The nanobody covers a surface of signal recognition particle 19 kDa protein from Methanobrevibacter that consists mostly of loops, with a helical stretch and part of a strand, and mixes aromatic, polar and basic side chains. All structures and binding effects here are computed, and none of the binders has been made or assayed.

Target sequence: MSRIVWPVYIDSTKSRKEGRKISKEFAVKTPKLSEIIRSARKLNFNPIIEENKSFPGSWYEYSGRVLIDNGDLKKNEALINISKTISSLRNK

Starting nanobody: QLQLVESGGGLVQAGGSMRLSCAASRNSPNYYFGWHRQAPGKQRELVAKIEYGKPTYADSVKGRFTISRDNTKNTVYLQMNSLKVEDTAVYYCAAYDSSTGNLYWGQGTQVTVSS

The two are predicted to dock like this:
Amino acid sequence: MSRIVWPVYIDSTKSRKEGRKISKEFAVKTPKLSEIIRSARKLNFNPIIEENKSFPGSWYEYSGRVLIDNGDLKKNEALINISKTISSLRNK
Amino acid sequence: QLQLVESGGGLVQAGGSMRLSCAASRNSPNYYFGWHRQAPGKQRELVAKIEYGKPTYADSVKGRFTISRDNTKNTVYLQMNSLKVEDTAVYYCAAYDSSTGNLYWGQGTQVTVSS
């Protein structure tokens, strides 16, 4: 089953009310859609990009989204893994 | 497939007025509309949005710009008064379908404000 990953879900600059789904500790600043898809590929989540979708609470920011297949992982575990992978790629 | 076509742009003197129009190929109560602009070398920014009749404005245009929606003509307007050189940009109409999460863009219209 495809799972939706909005950039806001893992964005440390956003509050939980604004849509963040993981703790700030695990989130990354202003994640780009390209970083999410690259990280999801590295994790073998078979990502699909949907550039023309926008998050309902901030549709005017035109974020896009990524669909993933995270297998047996819980959604929050998949989000944390994506966020950690983005952090790792940024530090190289 | 929602199509958006902007019109009304052009050259205008500072202090002048201009009205932009955005013709939408369909209408729905689920659509939210916005005007964005992109000046050379800058990121595209929100100018005004209208979410089911409620307008919201960027601070830089408050009191000068007015967004409105005419459902009988499937058209969204941006009235721009007291124009400044810094308002020079390509202006884009955007529509968000809240039932699907889809965002649609027009092709843009150039607004040039000369001193």
């Amino acid at each position: 089953m495809s799972r939706i990953v909005w950039p806001v879900y893992i964005d440390s600059t956003k509050s939980r009310k604004e849509g963040r789904k993981i703790s700030k500790e695990f989130a990354v600043k202003t994640p780009k859609l390209s970083e999410i898809i690259r990280s999801a590929r590295k994790l073998n989540f078979n990502p699909i990009i949907e550039e023309n979708k926008s998050f309902p609470g901030s549709w005017y920011e035109y974020s896009g989204r990524v669909l993933i297949d995270n297998g047996d992982l819980k959604k929050n575990e998949a989000l944390i893994n994506i966020s950690k992978t983005i952090s790792s790629l940024r530090n190289k | 497939q929602l199509q958006l076509v902007e019109s009304g742009g052009g050259l205008v003197q500072a202090g002048g007025s201009m009205r932009l129009s955005c013709a939408a190929s369909r209408n729905s109560p689920n659509y939210y509309f916005g005007w964005h602009r992109q000046a050379p070398g800058k990121q595209r920014e929100l100018v005004a949005k209208i979410e089911y009749g409620k307008p919201t404005y960027a601070d830089s245009v408050k009191g000068r710009f007015t967004i409105s929606r005419d459902n009988t003509k499937n058209t969204v307007y941006l009235q721009m008064n007291s124009l400044k050189v810094e308002d020079t940009a390509v202006y884009y109409c955007a529509a968000y379908d809240s039932s699907t999460g889809n965002l649609y863009w027009g092709q843009g219209t150039q607004v040039t404000v000369s001193s």

Numbering is sequential along each chain, rather than by an antibody scheme. All substitutions are in the binder and are made on the template, the best design so far.

Tyr32→Val + Asn102→Tyr, in CDR1 and CDR3 respectively, is predicted to diminish binding. Neither this design nor the starting nanobody is placed reliably on the target, so contacts cannot explain the difference.

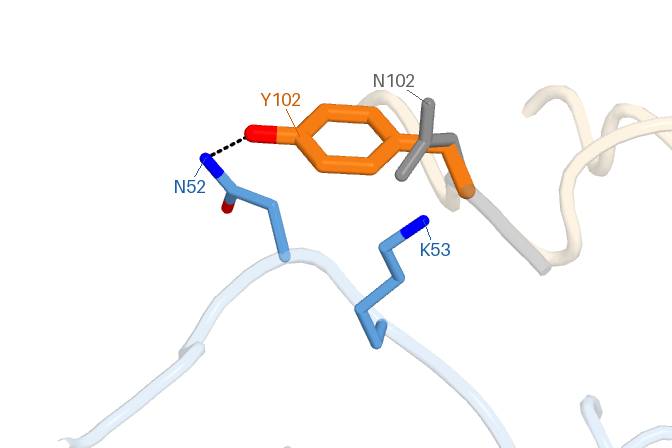
Asn102→Tyr beside target Asn52 and Lys53, with the old side chain gray, the new one orange and target residues blue. Here and below, any dashes link polar atoms that lie close in one sampled model; the text goes by what most predictions agree on, which may be fewer bonds.

Tyr96→Asp + Leu103→Ile scores below the template. CDR3 trades an aromatic ring for a carboxylate and gains a β-branched side chain, and the binding mode stays uncertain.

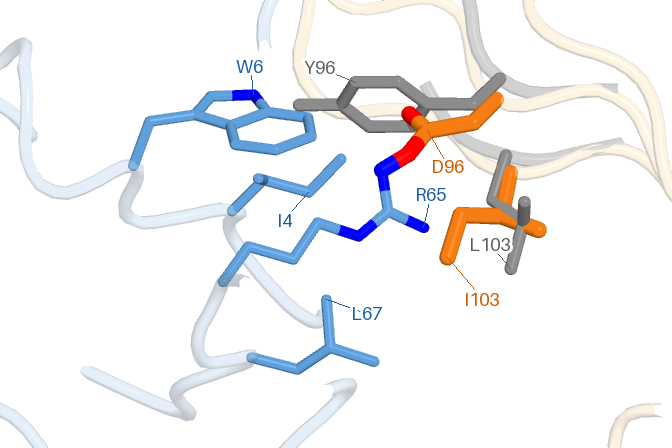
Tyr96→Asp + Leu103→Ile near target Ile4, Trp6, Arg65 and Leu67, with the old binder overlaid on the new pose.

With Phe33→Ser + Lys49→Thr, predicted binding is weaker. Small hydroxyl-bearing residues replace a CDR1 ring and a CDR2 charge, without yielding a dependable complex to interpret.

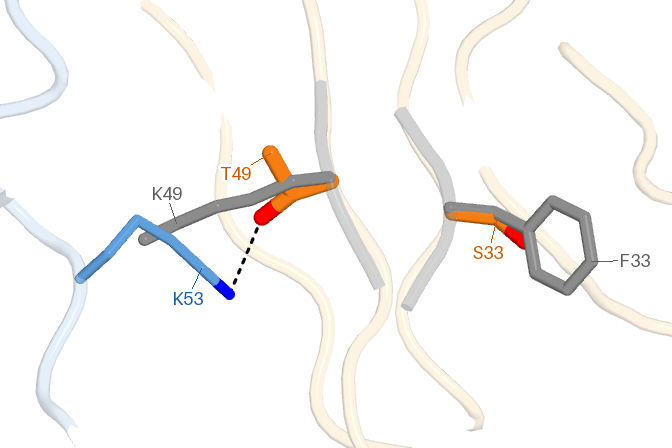
Phe33→Ser + Lys49→Thr and target Lys53, with the old binder overlaid on the new pose.

Tyr96→Lys + Thr100→Val is less likely to bind, by the model. CDR3 gains a positive charge and loses its ring at 96, but its position on the target remains unresolved.

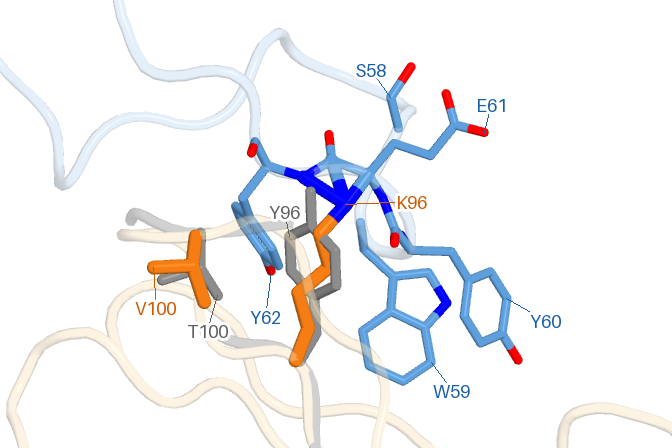
Tyr96→Lys + Thr100→Val near target Ser58 through Tyr62, with the old binder overlaid on the new pose.

Phe33→Val + Gly101→Leu is expected to be a weaker binder. Replacing glycine may restrict the CDR3 backbone, although the modelled complex is too uncertain to confirm this.

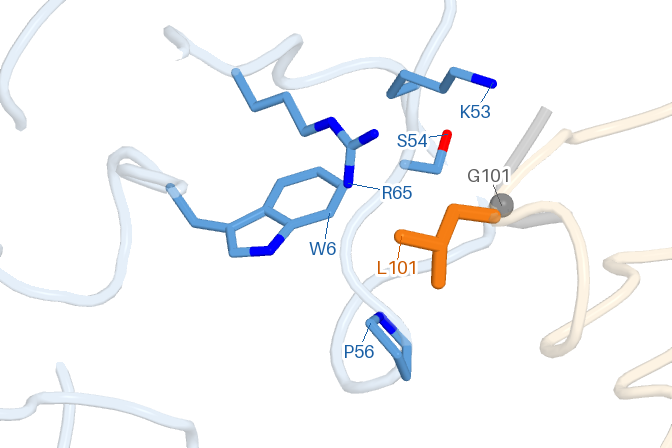
Gly101→Leu among target Trp6, Lys53, Ser54, Pro56 and Arg65.

Phe33→Trp + Tyr96→Thr scores below the template, which is still the starting nanobody. Enlarging the CDR1 ring while removing one from CDR3 gives no settled orientation, leaving the cause open.

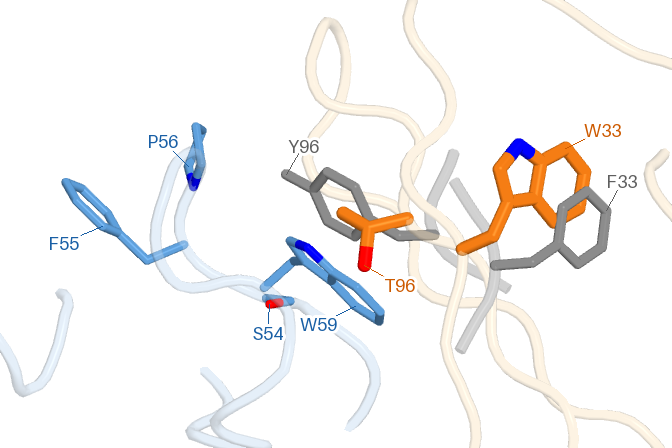
Phe33→Trp + Tyr96→Thr near target Ser54, Phe55, Pro56 and Trp59.

Tyr32→Lys + Asn102→Asp is predicted to boost binding, and both substitutions enter the template. The nanobody now adopts a well-defined pose. Its Lys32 lies against target Trp59, and its Asp102 rests on target Lys53 and forms a salt bridge with it. Charge pairing and the fit of a long lysine chain against an indole ring may both help, but their shares cannot be separated.

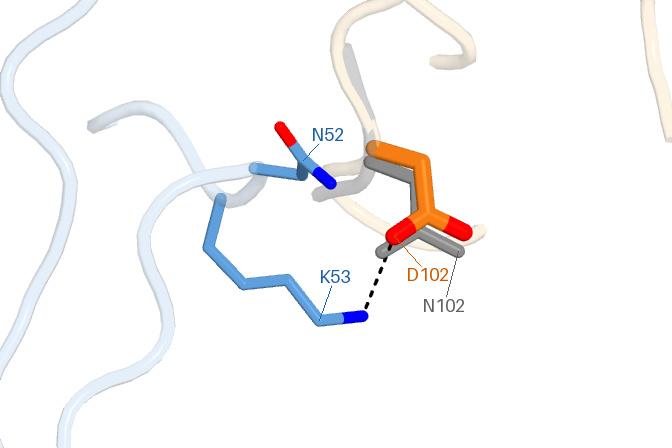
Asn102→Asp beside target Asn52 and Lys53.

With Phe33→Tyr + Gly101→Asp, predicted binding is much stronger, and this design becomes the template. Binder residue 33 only grazes target Trp59, before and after. Asp101 keeps the main-chain hydrogen bond that glycine makes to target Ser54, and adds packing against target Trp6 and Pro56 and a salt bridge to target Arg65. Filling this site plausibly outweighs the loss of a hydrogen bond from binder Tyr96 to the target Ser54 backbone, though neither substitution is tested alone.

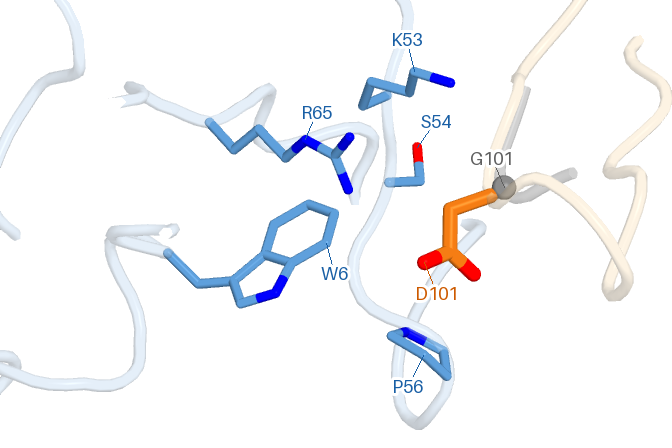
Gly101→Asp among target Trp6, Lys53, Ser54, Pro56 and Arg65.

Lys32→Gly + Asp101→Ile is far less likely to bind, by the model. It removes both a side chain that leans on target Trp59 and the carboxylate paired with target Arg65. Either loss could explain why the nanobody no longer has a clear placement.

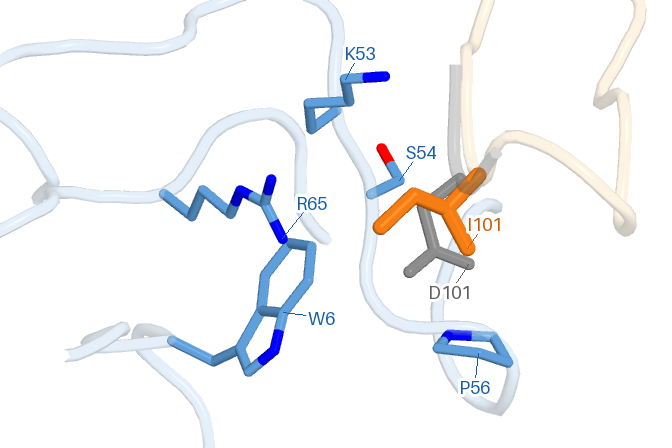
Asp101→Ile among target Trp6, Lys53, Ser54, Pro56 and Arg65.

Tyr33→Arg + Asp101→His scores above the template and replaces it. Arg33, like the tyrosine, has only marginal contact with target Trp59. His101 retains the packing against target Trp6 and Pro56 and the main-chain bond to Ser54, while a hydrogen bond to target Arg65 replaces the salt bridge. A negative charge therefore seems dispensable here, perhaps because imidazole offers both a flat surface and a polar nitrogen. Elsewhere, binder Tyr96 regains its bond to target Ser54, binder Leu103 settles against that serine, and binder Glu51 loses its packing against target Trp59. The gain may be spread over several of these shifts.

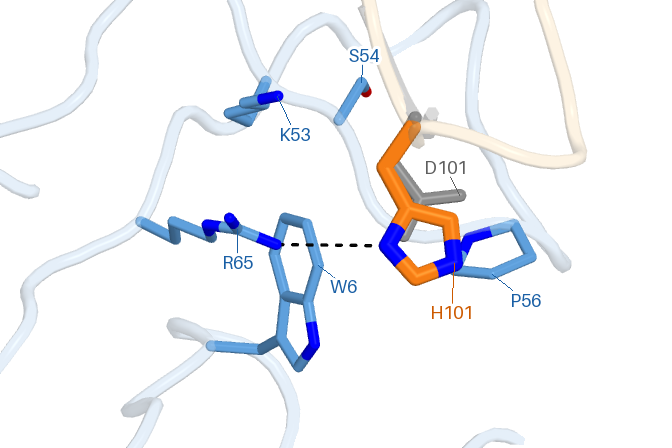
Asp101→His among target Trp6, Lys53, Ser54, Pro56 and Arg65.

Tyr96→Leu + Leu103→Tyr is predicted to diminish binding sharply. In the template, Tyr96 bonds to the target Ser54 backbone and lies against target Ser54, Pro56 and Trp59. Leu103 sits among target Ser54, Trp59 and Tyr62, with a main-chain bond to target Asn52. The new design has no reliable pose, possibly because leucine lacks the hydroxyl at 96 or tyrosine crowds the space at 103.

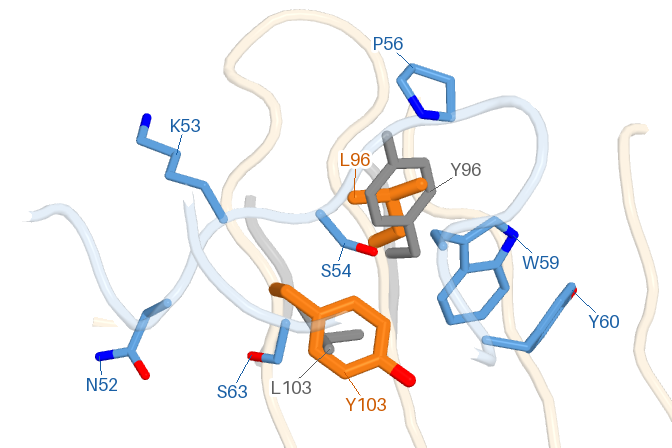
Tyr96→Leu + Leu103→Tyr near target Asn52, Ser54, Pro56, Trp59 and Tyr60.

Lys32→Phe + Asp102→Trp is expected to be a much weaker binder. Phe32 still meets target Trp59, and Trp102 lies against target Asn52 and Lys53, but the salt bridge to Lys53 is gone. Extra bulk appears to be a poor exchange for that ion pair, although losing the binder's lysine may also matter.

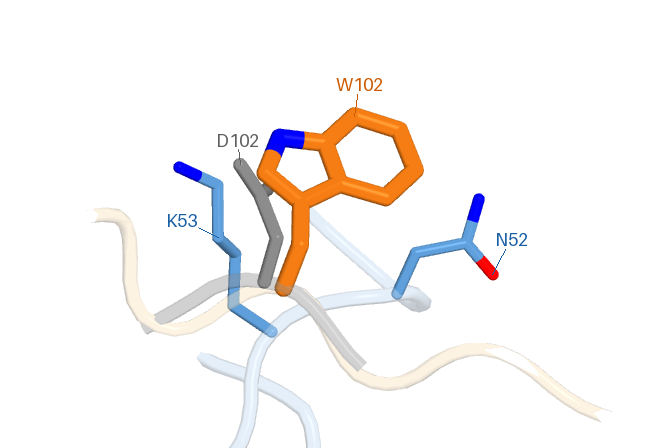
Asp102→Trp beside target Asn52 and Lys53.

For Arg33→Val + Tyr96→Gln, predicted binding is far weaker, and the pose becomes uncertain. Arg33 merely brushes target Trp59 in the template, so the likelier cause is the loss of the Tyr96 ring from target Pro56 and Trp59. Glutamine can form hydrogen bonds but offers no comparable face.

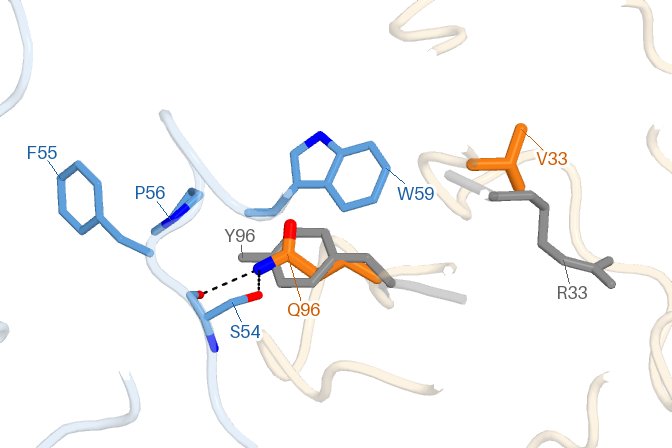
Arg33→Val + Tyr96→Gln near target Ser54, Phe55, Pro56 and Trp59.

Lys49→Phe + Ala94→Lys scores far below the template. Phe49 contacts target Trp59 and Tyr60, as the lysine does. In CDR3, Lys94 presses against target Trp59, which alanine scarcely reaches, and bonds to its backbone, while binder Leu103 gains packing with target Asn52 and Lys53. In the binder framework, however, His36 loses its packing against target Tyr60 and Tyr62, and Arg44 loses its backbone hydrogen bond to Tyr62. The larger residues may shift the nanobody, at a cost that the new contacts do not repay.

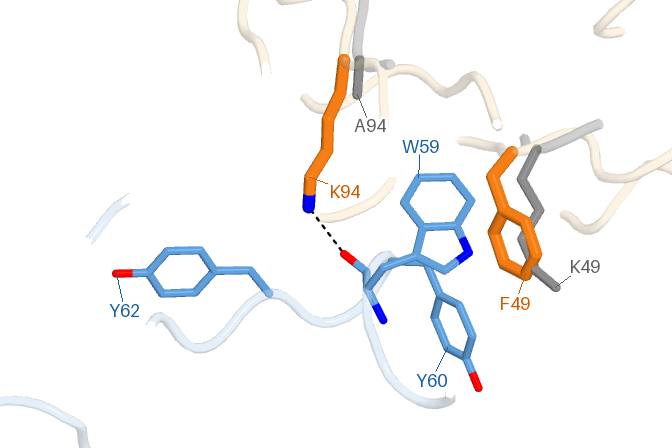
Lys49→Phe + Ala94→Lys near target Trp59, Tyr60 and Tyr62.

By the model, Tyr96→Trp + Leu103→Val is much less likely to bind. Trp96 keeps the bond to the target Ser54 backbone and the contacts with target Pro56 and Trp59, but no longer packs against the serine. Val103 keeps the main-chain bond to target Asn52 and still touches Ser54, yet falls short of target Trp59 and Tyr62. Since these hydrogen bonds survive, lost packing is the probable cause.

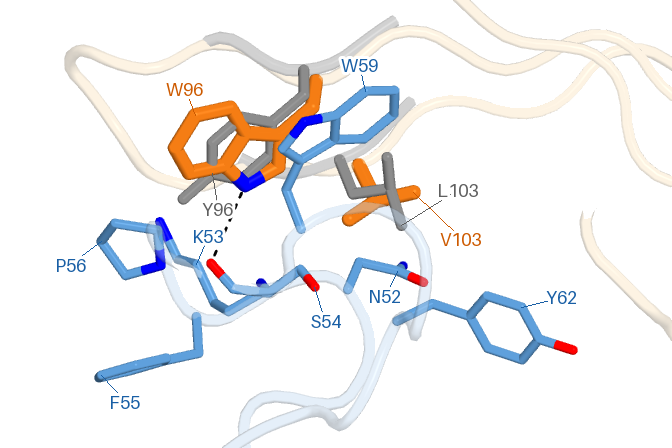
Tyr96→Trp + Leu103→Val near target Asn52, Ser54, Pro56, Trp59 and Tyr62.

Tyr96→Asn + His101→Leu is predicted to diminish binding greatly, and no trustworthy pose remains. Asparagine is probably too short to span target Ser54, Pro56 and Trp59 as tyrosine does, and the leucine side chain cannot hydrogen-bond to target Arg65.

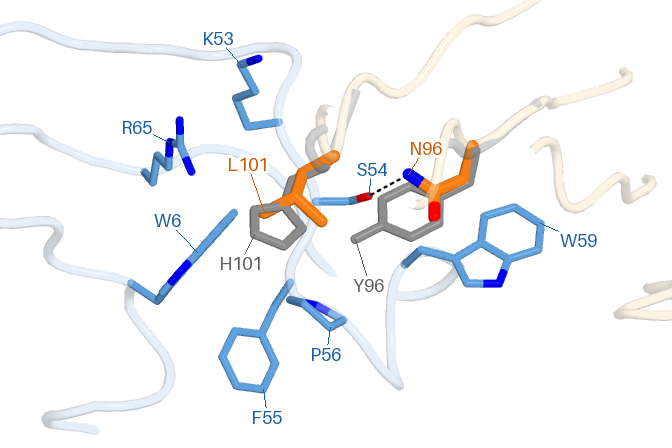
Tyr96→Asn + His101→Leu near target Trp6, Ser54, Pro56, Trp59 and Arg65.

The best design overall carries Tyr32→Lys + Phe33→Arg + Gly101→His + Asn102→Asp. Its interface is modelled with confidence, and it is expected to be a far stronger binder than the starting nanobody.

Final sequence: QLQLVESGGGLVQAGGSMRLSCAASRNSPNYKRGWHRQAPGKQRELVAKIEYGKPTYADSVKGRFTISRDNTKNTVYLQMNSLKVEDTAVYYCAAYDSSTHDLYWGQGTQVTVSS

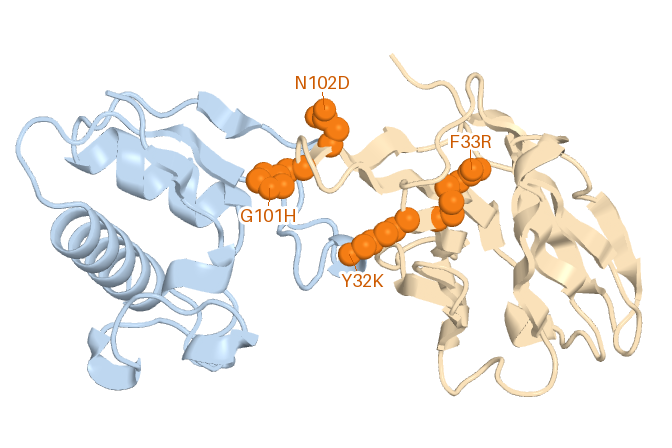
The whole final complex, with the target pale blue, the binder pale orange and side chains that differ from the start as orange spheres.

The predictions favor a CDR3 that gives the target's basic residues polar partners. Binder position 102 suits an aspartate paired with target Lys53. Position 101 suits histidine or aspartate, which engage target Arg65 while packing against target Trp6 and Pro56.

On the aromatic patch, the predictions favor keeping binder Tyr96 and Leu103 against target Ser54 and Trp59, with binder Lys32, Lys49 and Glu51 also surrounding that tryptophan. Framework His36, Arg44, Leu46 and Trp105 cover target Tyr60 and Tyr62, whereas binder position 33 makes little direct contact.

The changes to avoid, each seen only alongside another substitution, are replacing binder Tyr96 or Leu103, placing an aliphatic residue at 101 or a large aromatic at 102, removing the lysine at 32 or 49, and adding bulk at 94 that may pull the framework off the target's tyrosines.